# Side-chain substitutions in a minibinder against a CesT family protein

The target is a *Duganella* protein of the Tir chaperone (CesT) family, and the sequence used here may be one domain of it. The site under study combines loops with neighbouring strand and helix residues, and the starting design is a 67-residue minibinder. All structures and judgements of binding below come from computation, not from experiment.

Target sequence: MNNYESLFYEILTLTRSEQLCWHQIGRKENAEIILNPHLVIRQFASDMRLEGNVLGLLLLERRHLYNEEDFFIEPLEERRAELLVLAEGELIASLTEMSVRLARMMELLDLAIDQSNRRLLVQPA

Starting binder: SEEEVLDLLAELAVEKLGGREFDSVEAWLDTIVTELFHAVQNEEGVPITPKKAKSVFTRYQKLVAAR

Backbone model:
């Protein structure tokens, strides 16, 4: 996990420059590696090459769990982002606001949403 | 080790939930446990999949039963 903070910022930088592109997939996809799949609002996929290997990237927009004082956590209208990194189909990292600044996680999510929306308006080549 | 992380998670979950019983792993995961999992994944570098979460839940149930 600690080794993945610099990878996150590389992903963010590449996303900002549109060298790494995100596309939306079904929100119920990949449920076998997601802890609370019913909380997923939207899901985005991408990939990147790192040292000759291909890393699979999943970016989740999910509802936030809340209200620790009552033991019963109810989803809030608040949304959060989670980045999953896969190597050879295996989940190797899960990054959240516990790993990097919330503002940067949400920036990545918002960029992916914007890119996916623009791709839905693809003009004929 | 991963086994030690899973044991730690179960113990912490018992503490956070006050030894409360749950009928399913899905209900259990809809508590503070998921935030706990995210925190421990970050600290220990061990990603927790639903399969591993079920293993933690089994350990949780044993700890609760032993109280």
């Amino acid at each position: 996990m600690n080794n993945y903070e610099s990878l996150f910022y590389e992903i963010l930088t590449l996303t900002r420059s549109e060298q790494l592109c995100w596309h939306q997939i079904g929100r119920k996809e990949n449920a076998e590696i997601i802890l609370n799949p019913h909380l997923v609002i939207r899901q985005f996929a991408s990939d990147m090459r790192l040292e000759g290997n291909v890393l699979g990237l999943l970016l989740l927009e999910r509802r936030h769990l809340y209200n620790e004082e009552d033991f019963f956590i109810e989803p809030l209208e608040e949304r959060r982002a989670e980045l999953l990194v896969l190597a050879e189909g295996e989940l190797i990292a899960s990054l959240t606001e516990m790993s990097v600044r919330l503002a940067r996680m949400m920036e990545l999510l918002d960029l992916a949403i914007d890119q996916s929306n623009r791709r839905l308006l693809v003009q004929p080549a | 080790s991963e086994e030690e992380v899973l044991d730690l998670l179960a113990e912490l979950a018992v503490e956070k939930l006050g030894g409360r019983e749950f009928d399913s792993v899905e209900a259990w995961l809809d508590t503070i446990v998921t935030e706990l999992f995210h925190a421990v994944q970050n600290e220990e570098g061990v990603p927790i999949t639903p399969k591993k979460a079920k293993s933690v839940f089994t350990r949780y149930q044993k700890l609760v039963a032993a109280r």

In the starting model, binder Leu29, Asp30 and Thr34 hydrogen-bond to target Asn36, and Asn42 to target Met98 and Ser99. Binder Phe37, Pro47 and Pro50 rest on largely hydrophobic surface. Substitutions always refer to the binder, and each variant is compared with the parent sequence, the best design up to that point.

## 1. Thr31Val and Thr34Gln

Thr31Val with Thr34Gln ranks worse than the parent sequence. Thr31, in helix 2, only grazes target Leu65, whereas loop residue Thr34 packs against and hydrogen-bonds to target Asn36. The variant cannot be placed reliably, possibly because that bond is disturbed, and is set aside.

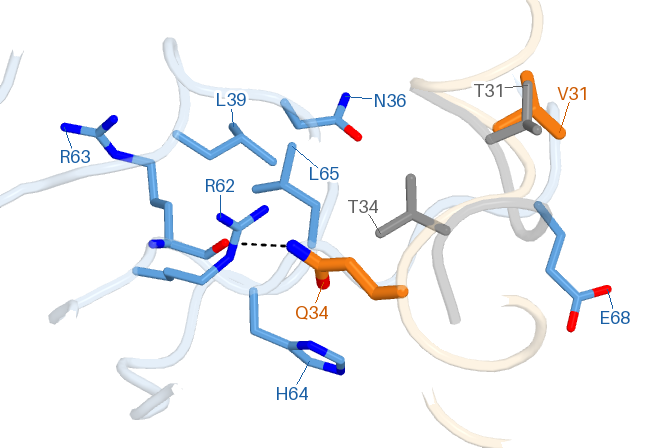
Thr34Gln and Thr31Val near target Asn36, His64 and Leu65, with old side chains gray, new ones orange and target residues blue. Throughout, dashed lines are the polar contacts of just the one model drawn; the discussion ignores those that don't recur across predictions.

## 2. Trp28Phe, Thr31Val and Thr34Gln

Trp28Phe, Thr31Val and Thr34Gln together rank better and define the new parent sequence. The binder shifts, and the longer Gln34 packs on target His64 and Leu65, hydrogen-bonding to the Leu65 backbone. Binder Val33 gains contact with target Leu35 and Asn36, while Phe37 loosens from Leu35.

Neither Val31 nor either residue at position 28 touches the target steadily. Yet Trp28Phe alone separates this variant from the first, so the smaller ring may act indirectly, through the packing of helix 2.

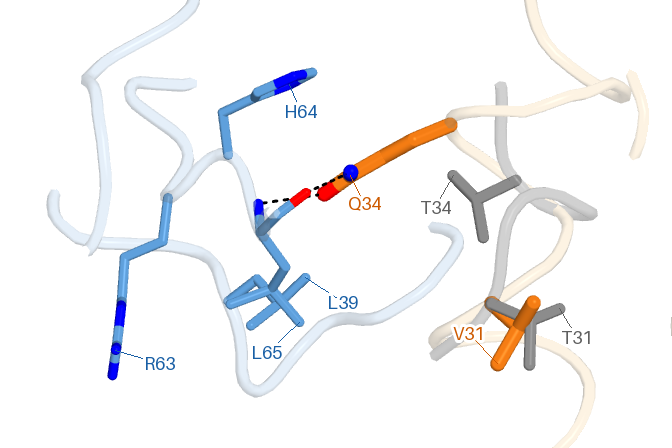
Thr34Gln and Thr31Val near target Arg63, His64 and Leu65, with the old binder laid onto the new pose.

## 3. Phe37Ala and Ile48Leu

Combining Phe37Ala and Ile48Leu gives a large predicted loss. Phe37 in helix 3 and Ile48 in the following loop only brush target Leu35, but the variant has no dependable binding mode. Removing the ring or moving the branch point may disturb the binder's own packing.

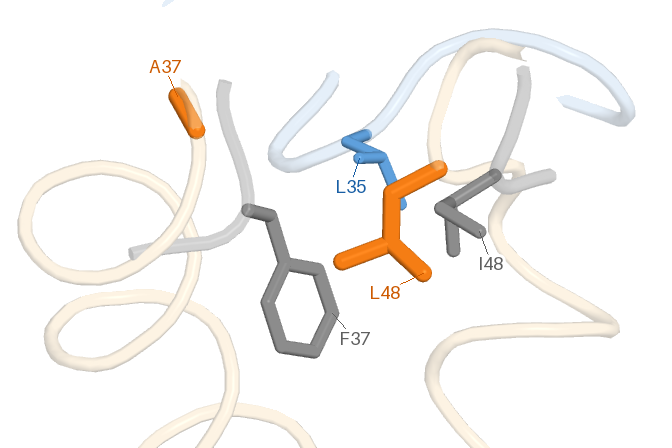
Ile48Leu and Phe37Ala beside target Leu35, overlaid on the parent pose.

## 4. Glu26Asp and Leu29Ile

Glu26Asp with Leu29Ile scores far below the parent sequence. Within helix 2, Glu26 has no persistent target contact and Leu29 now barely reaches target Asn36. These contacts do not explain why the placement becomes uncertain, although β-branched isoleucine could fit the helix less well.

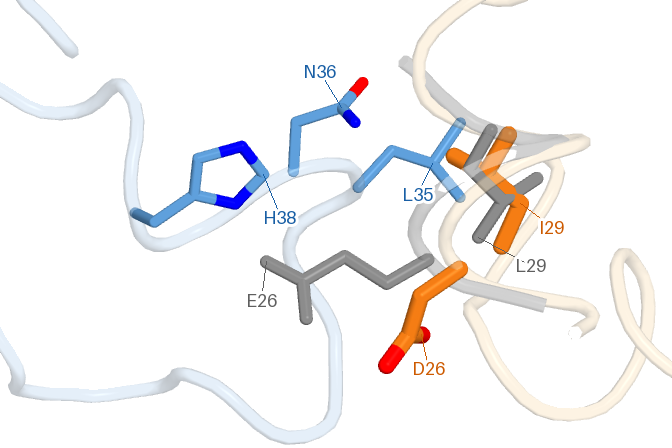
Leu29Ile and Glu26Asp near target Leu35, Asn36 and His38.

## 5. Gln34His and Pro50Arg

Gln34His and Pro50Arg are predicted to be severely damaging together, leaving no credible complex. Histidine may not reproduce the bond from Gln34 to the target Leu65 backbone. Pro50, in helix 4, lies against target Glu32 through Leu35, a mostly nonpolar stretch that plausibly suits a compact ring better than a long, charged chain.

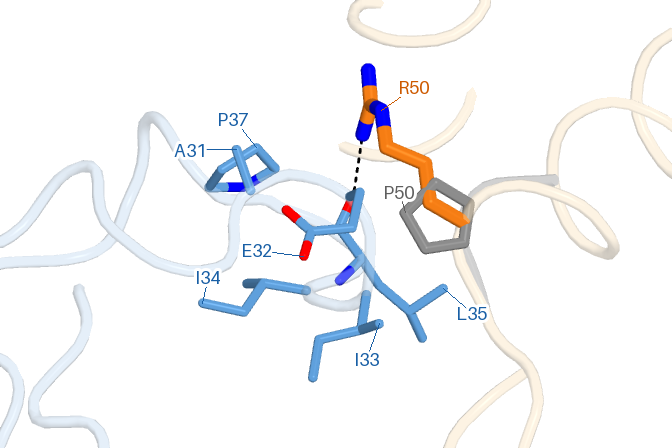
Pro50Arg against target Glu32, Ile33, Ile34 and Leu35.

## 6. Ala39Lys and Gly45Pro

The variant carrying Ala39Lys and Gly45Pro is greatly inferior by the score. Ala39 in helix 3 lightly touches target Met98, and Gly45 in the loop skims target Asn3. Lysine may crowd the methionine, or proline may forbid a turn that glycine allows; either could account for the unsettled pose.

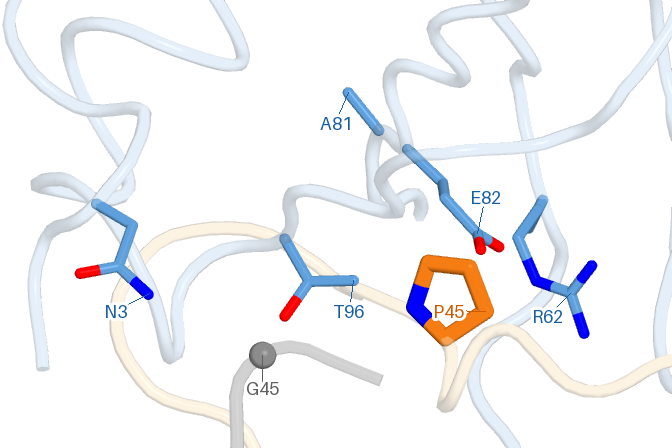
Gly45Pro with target Asn3, Glu82 and Thr96, overlaid on the parent pose.

## 7. Glu26Asp and Thr49Ser

Glu26Asp paired with Thr49Ser ranks far worse. Loop residue Thr49 has marginal contact with target Leu35 and Leu91, and Glu26 has none that lasts. Each substitution removes just one carbon, and the contacts offer little explanation for the failure to dock convincingly.

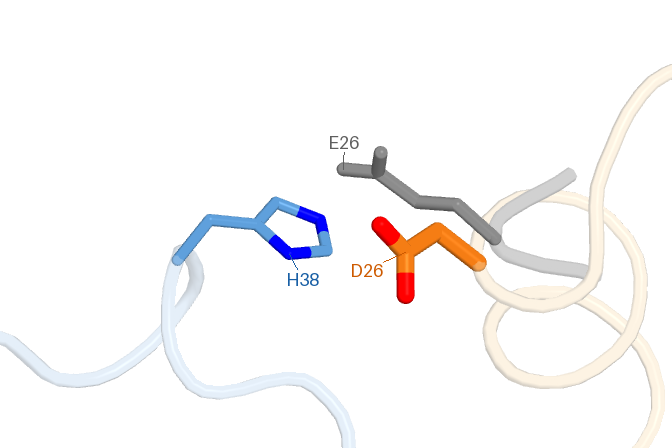
Glu26Asp near target His38, overlaid on the parent pose.

## 8. Leu29Thr and Ile48Trp

With Leu29Thr and Ile48Trp, the predicted loss is large and the binder's position is unresolved. The original residues only skirt target Asn36 and Leu35, respectively. Threonine may weaken helix 2, while tryptophan may be too bulky for the space beside Leu35.

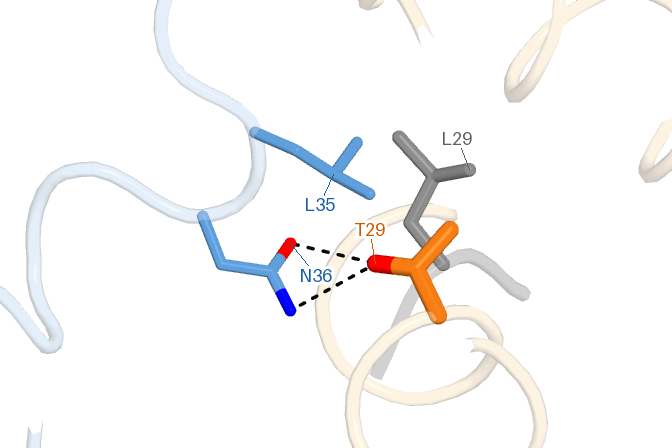
Leu29Thr near target Leu35 and Asn36.

## 9. Gln41Tyr and Pro47Asn

Gln41Tyr plus Pro47Asn scores far below the parent sequence, with no trustworthy pose. Gln41 in helix 3 sits at the margin of target Leu35 and Ser94, while Pro47 packs on the target strand at Leu91, Ile92 and Ala93. Asparagine probably matches this nonpolar patch poorly, though the larger tyrosine could also interfere.

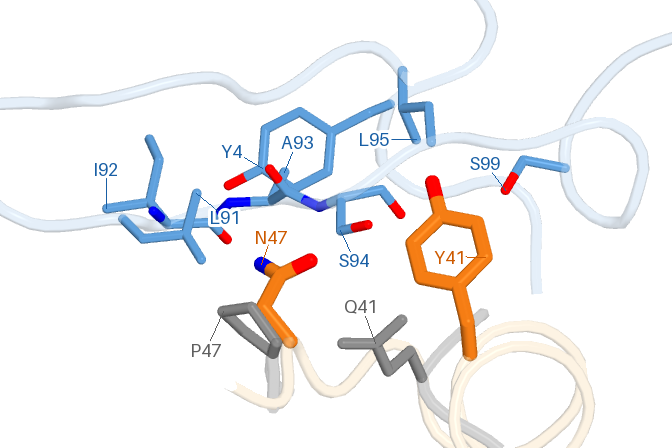
Pro47Asn and Gln41Tyr along target Leu91 to Ser94, overlaid on the parent pose.

## 10. Glu26Lys, Glu35Ile and Asn42Leu

Glu26Lys, Glu35Ile and Asn42Leu jointly rank much worse, and no clear docking emerges. Glu26 makes no steady contact, and loop residue Glu35 scarcely meets target Asn67. Asn42 in helix 3, however, hydrogen-bonds to target Ser99 and the Met98 backbone. Leucine is similar in size but lacks the amide, making it the likeliest cause.

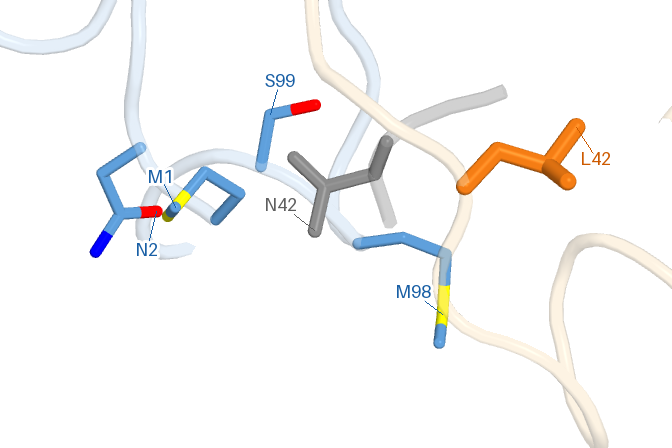
Asn42Leu near target Met98 and Ser99, overlaid on the parent pose.

## 11. Glu26Asp and Ile32Val

Glu26Asp with Ile32Val yields a predicted gain, and both enter the parent sequence. Neither helix 2 position contacts the target steadily before or after, and binder Asn42 loses its packing on target Met98, so the contacts do not explain the gain. Asp26 is evidently acceptable here, which casts suspicion on its partners in variants 4 and 7.

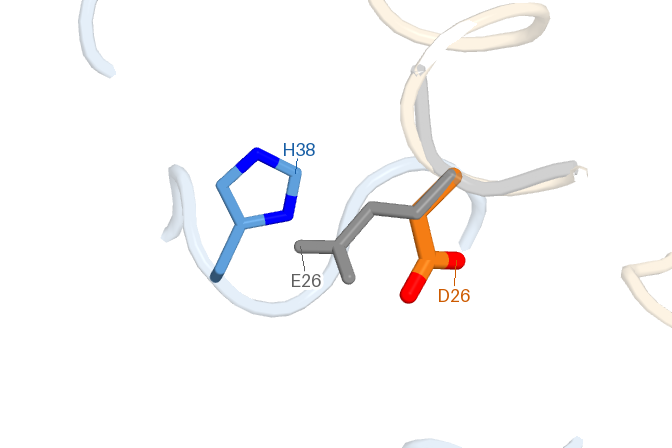
Glu26Asp near target His38.

## 12. Arg20His, Leu29Pro and Asn42Leu

The combination of Arg20His, Leu29Pro and Asn42Leu is far inferior by the score and lacks a reliable pose. Loop residue Arg20 only grazes target Phe71. Leucine again cannot supply the Asn42 bond to the target Met98 backbone, and proline may distort helix 2 near target Asn36.

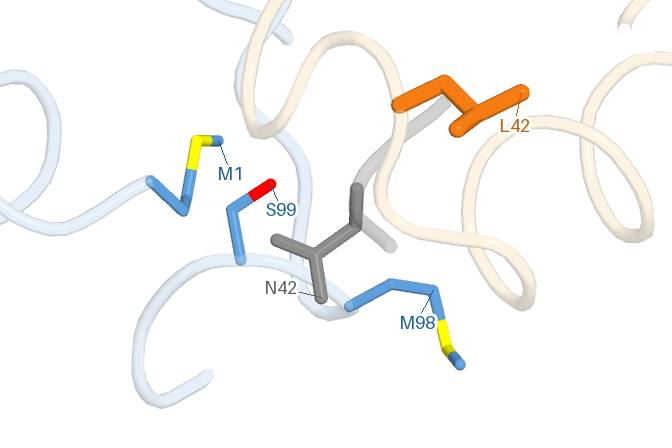
Asn42Leu beside target Met98 and Ser99, overlaid on the parent pose.

## 13. Arg20Leu, Phe37Arg and Ala39Ile

Arg20Leu, Phe37Arg and Ala39Ile produce a steep predicted loss. The original residues make only glancing contact with target Phe71, Leu35 and Met98, respectively. The doubtful placement of the variant could reflect a charge introduced beside hydrophobic Leu35, or added bulk against Met98.

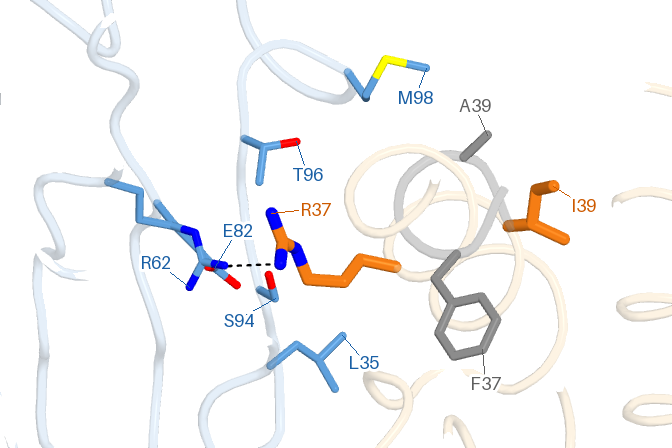
Phe37Arg and Ala39Ile with target Leu35, Thr96 and Met98.

## 14. Arg20Ser, Val31Ala and Phe37Arg

Arg20Ser, Val31Ala and Phe37Arg together rank far below the parent sequence, without a well-defined complex. Val31 has no stable target contact to lose. The aromatic ring near target Leu35 is absent, as in variants 3 and 13, which suggests a structural role for Phe37, although Arg20 is also replaced again.

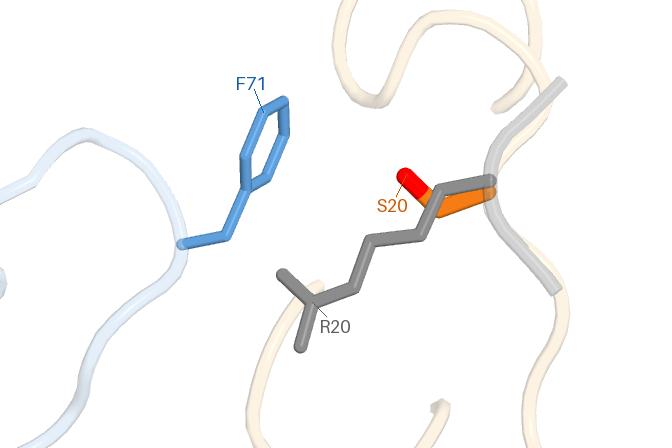
Arg20Ser near target Phe71, overlaid on the parent pose.

## 15. Lys16Met, Gln34Ala and Ala53Lys

The set Lys16Met, Gln34Ala and Ala53Lys is predicted to be highly damaging, and its pose is indeterminate. Lys16 in helix 1 has no regular target contact, and Ala53 in helix 4 just reaches target Leu35, where lysine may be unwelcome. Alanine at position 34 presumably forfeits glutamine's packing on target His64 and its bond to the Leu65 backbone.

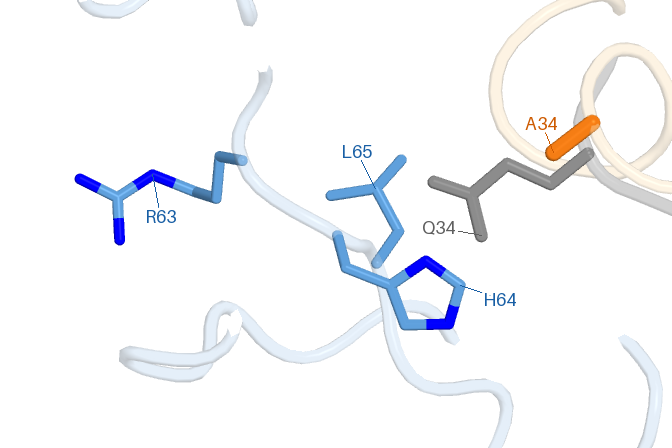
Gln34Ala beside target Arg63, His64 and Leu65, overlaid on the parent pose.

## 16. Glu21Gln and His38Phe

Glu21Gln with His38Phe scores above the parent sequence, and both are retained. Loop position 21 has no steady target contact in either form. In helix 3, His38 packs on target Thr96, whereas Phe38 packs on Glu82 as well. The larger, nonpolar ring probably covers this surface better, although its effect is not isolated.

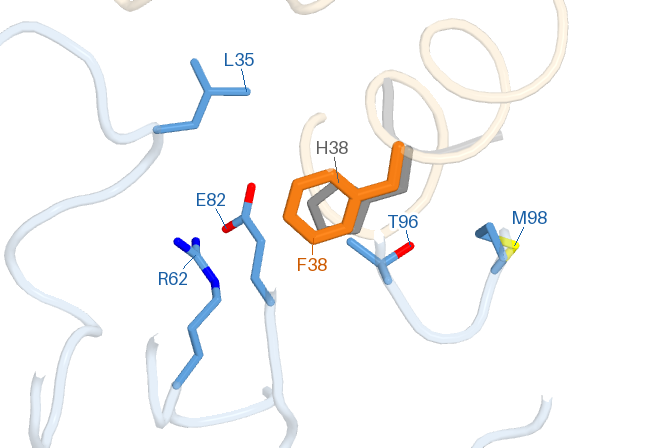
His38Phe with target Glu82, Thr96 and Met98.

## The resulting design

Variant 16 is the best overall, ranking far better than the start, with a confidently predicted interface. It carries Glu21Gln, Glu26Asp, Trp28Phe, Thr31Val, Ile32Val, Thr34Gln and His38Phe.

Final binder: SEEEVLDLLAELAVEKLGGRQFDSVDAFLDVVVQELFFAVQNEEGVPITPKKAKSVFTRYQKLVAAR

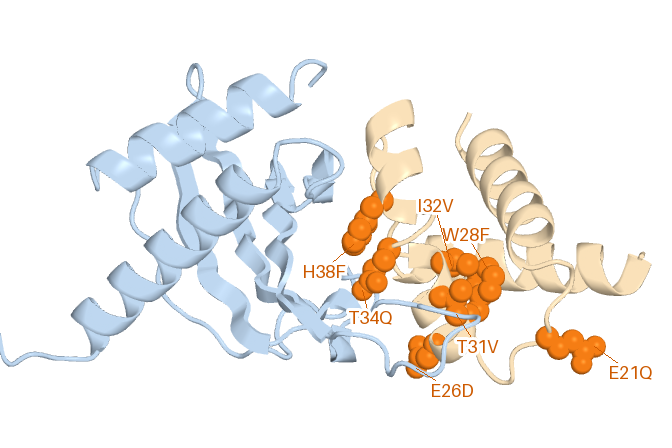
The final complex, with the target pale blue, the binder pale orange and side chains that differ from the start as orange spheres.

## What the target wants from a binder

The predictions favor compact nonpolar side chains over the target's hydrophobic patches: binder Val33 and Ile48 against target Leu35, Pro50 against Glu32 to Ile34, Pro47 against Leu91 to Ala93, and Ala39 against Met98. An aromatic ring at binder position 38 suits target Glu82 and Thr96.

Polar side chains complete the modelled interface. Binder Asp30 hydrogen-bonds to target His38, Gln41 to Ser94, and Asn42 to Ser99 and the Met98 backbone. Gln34 reaches the target Leu65 backbone, but is favored only alongside Phe28 in these variants.

The predictions argue against removing the amides at binder positions 34 and 42, replacing Pro47 or Pro50 with polar residues, enlarging Ala39, or altering Leu29 and Phe37 despite their slight contacts. Because every variant combines substitutions, these cautions remain inferences about the individual positions.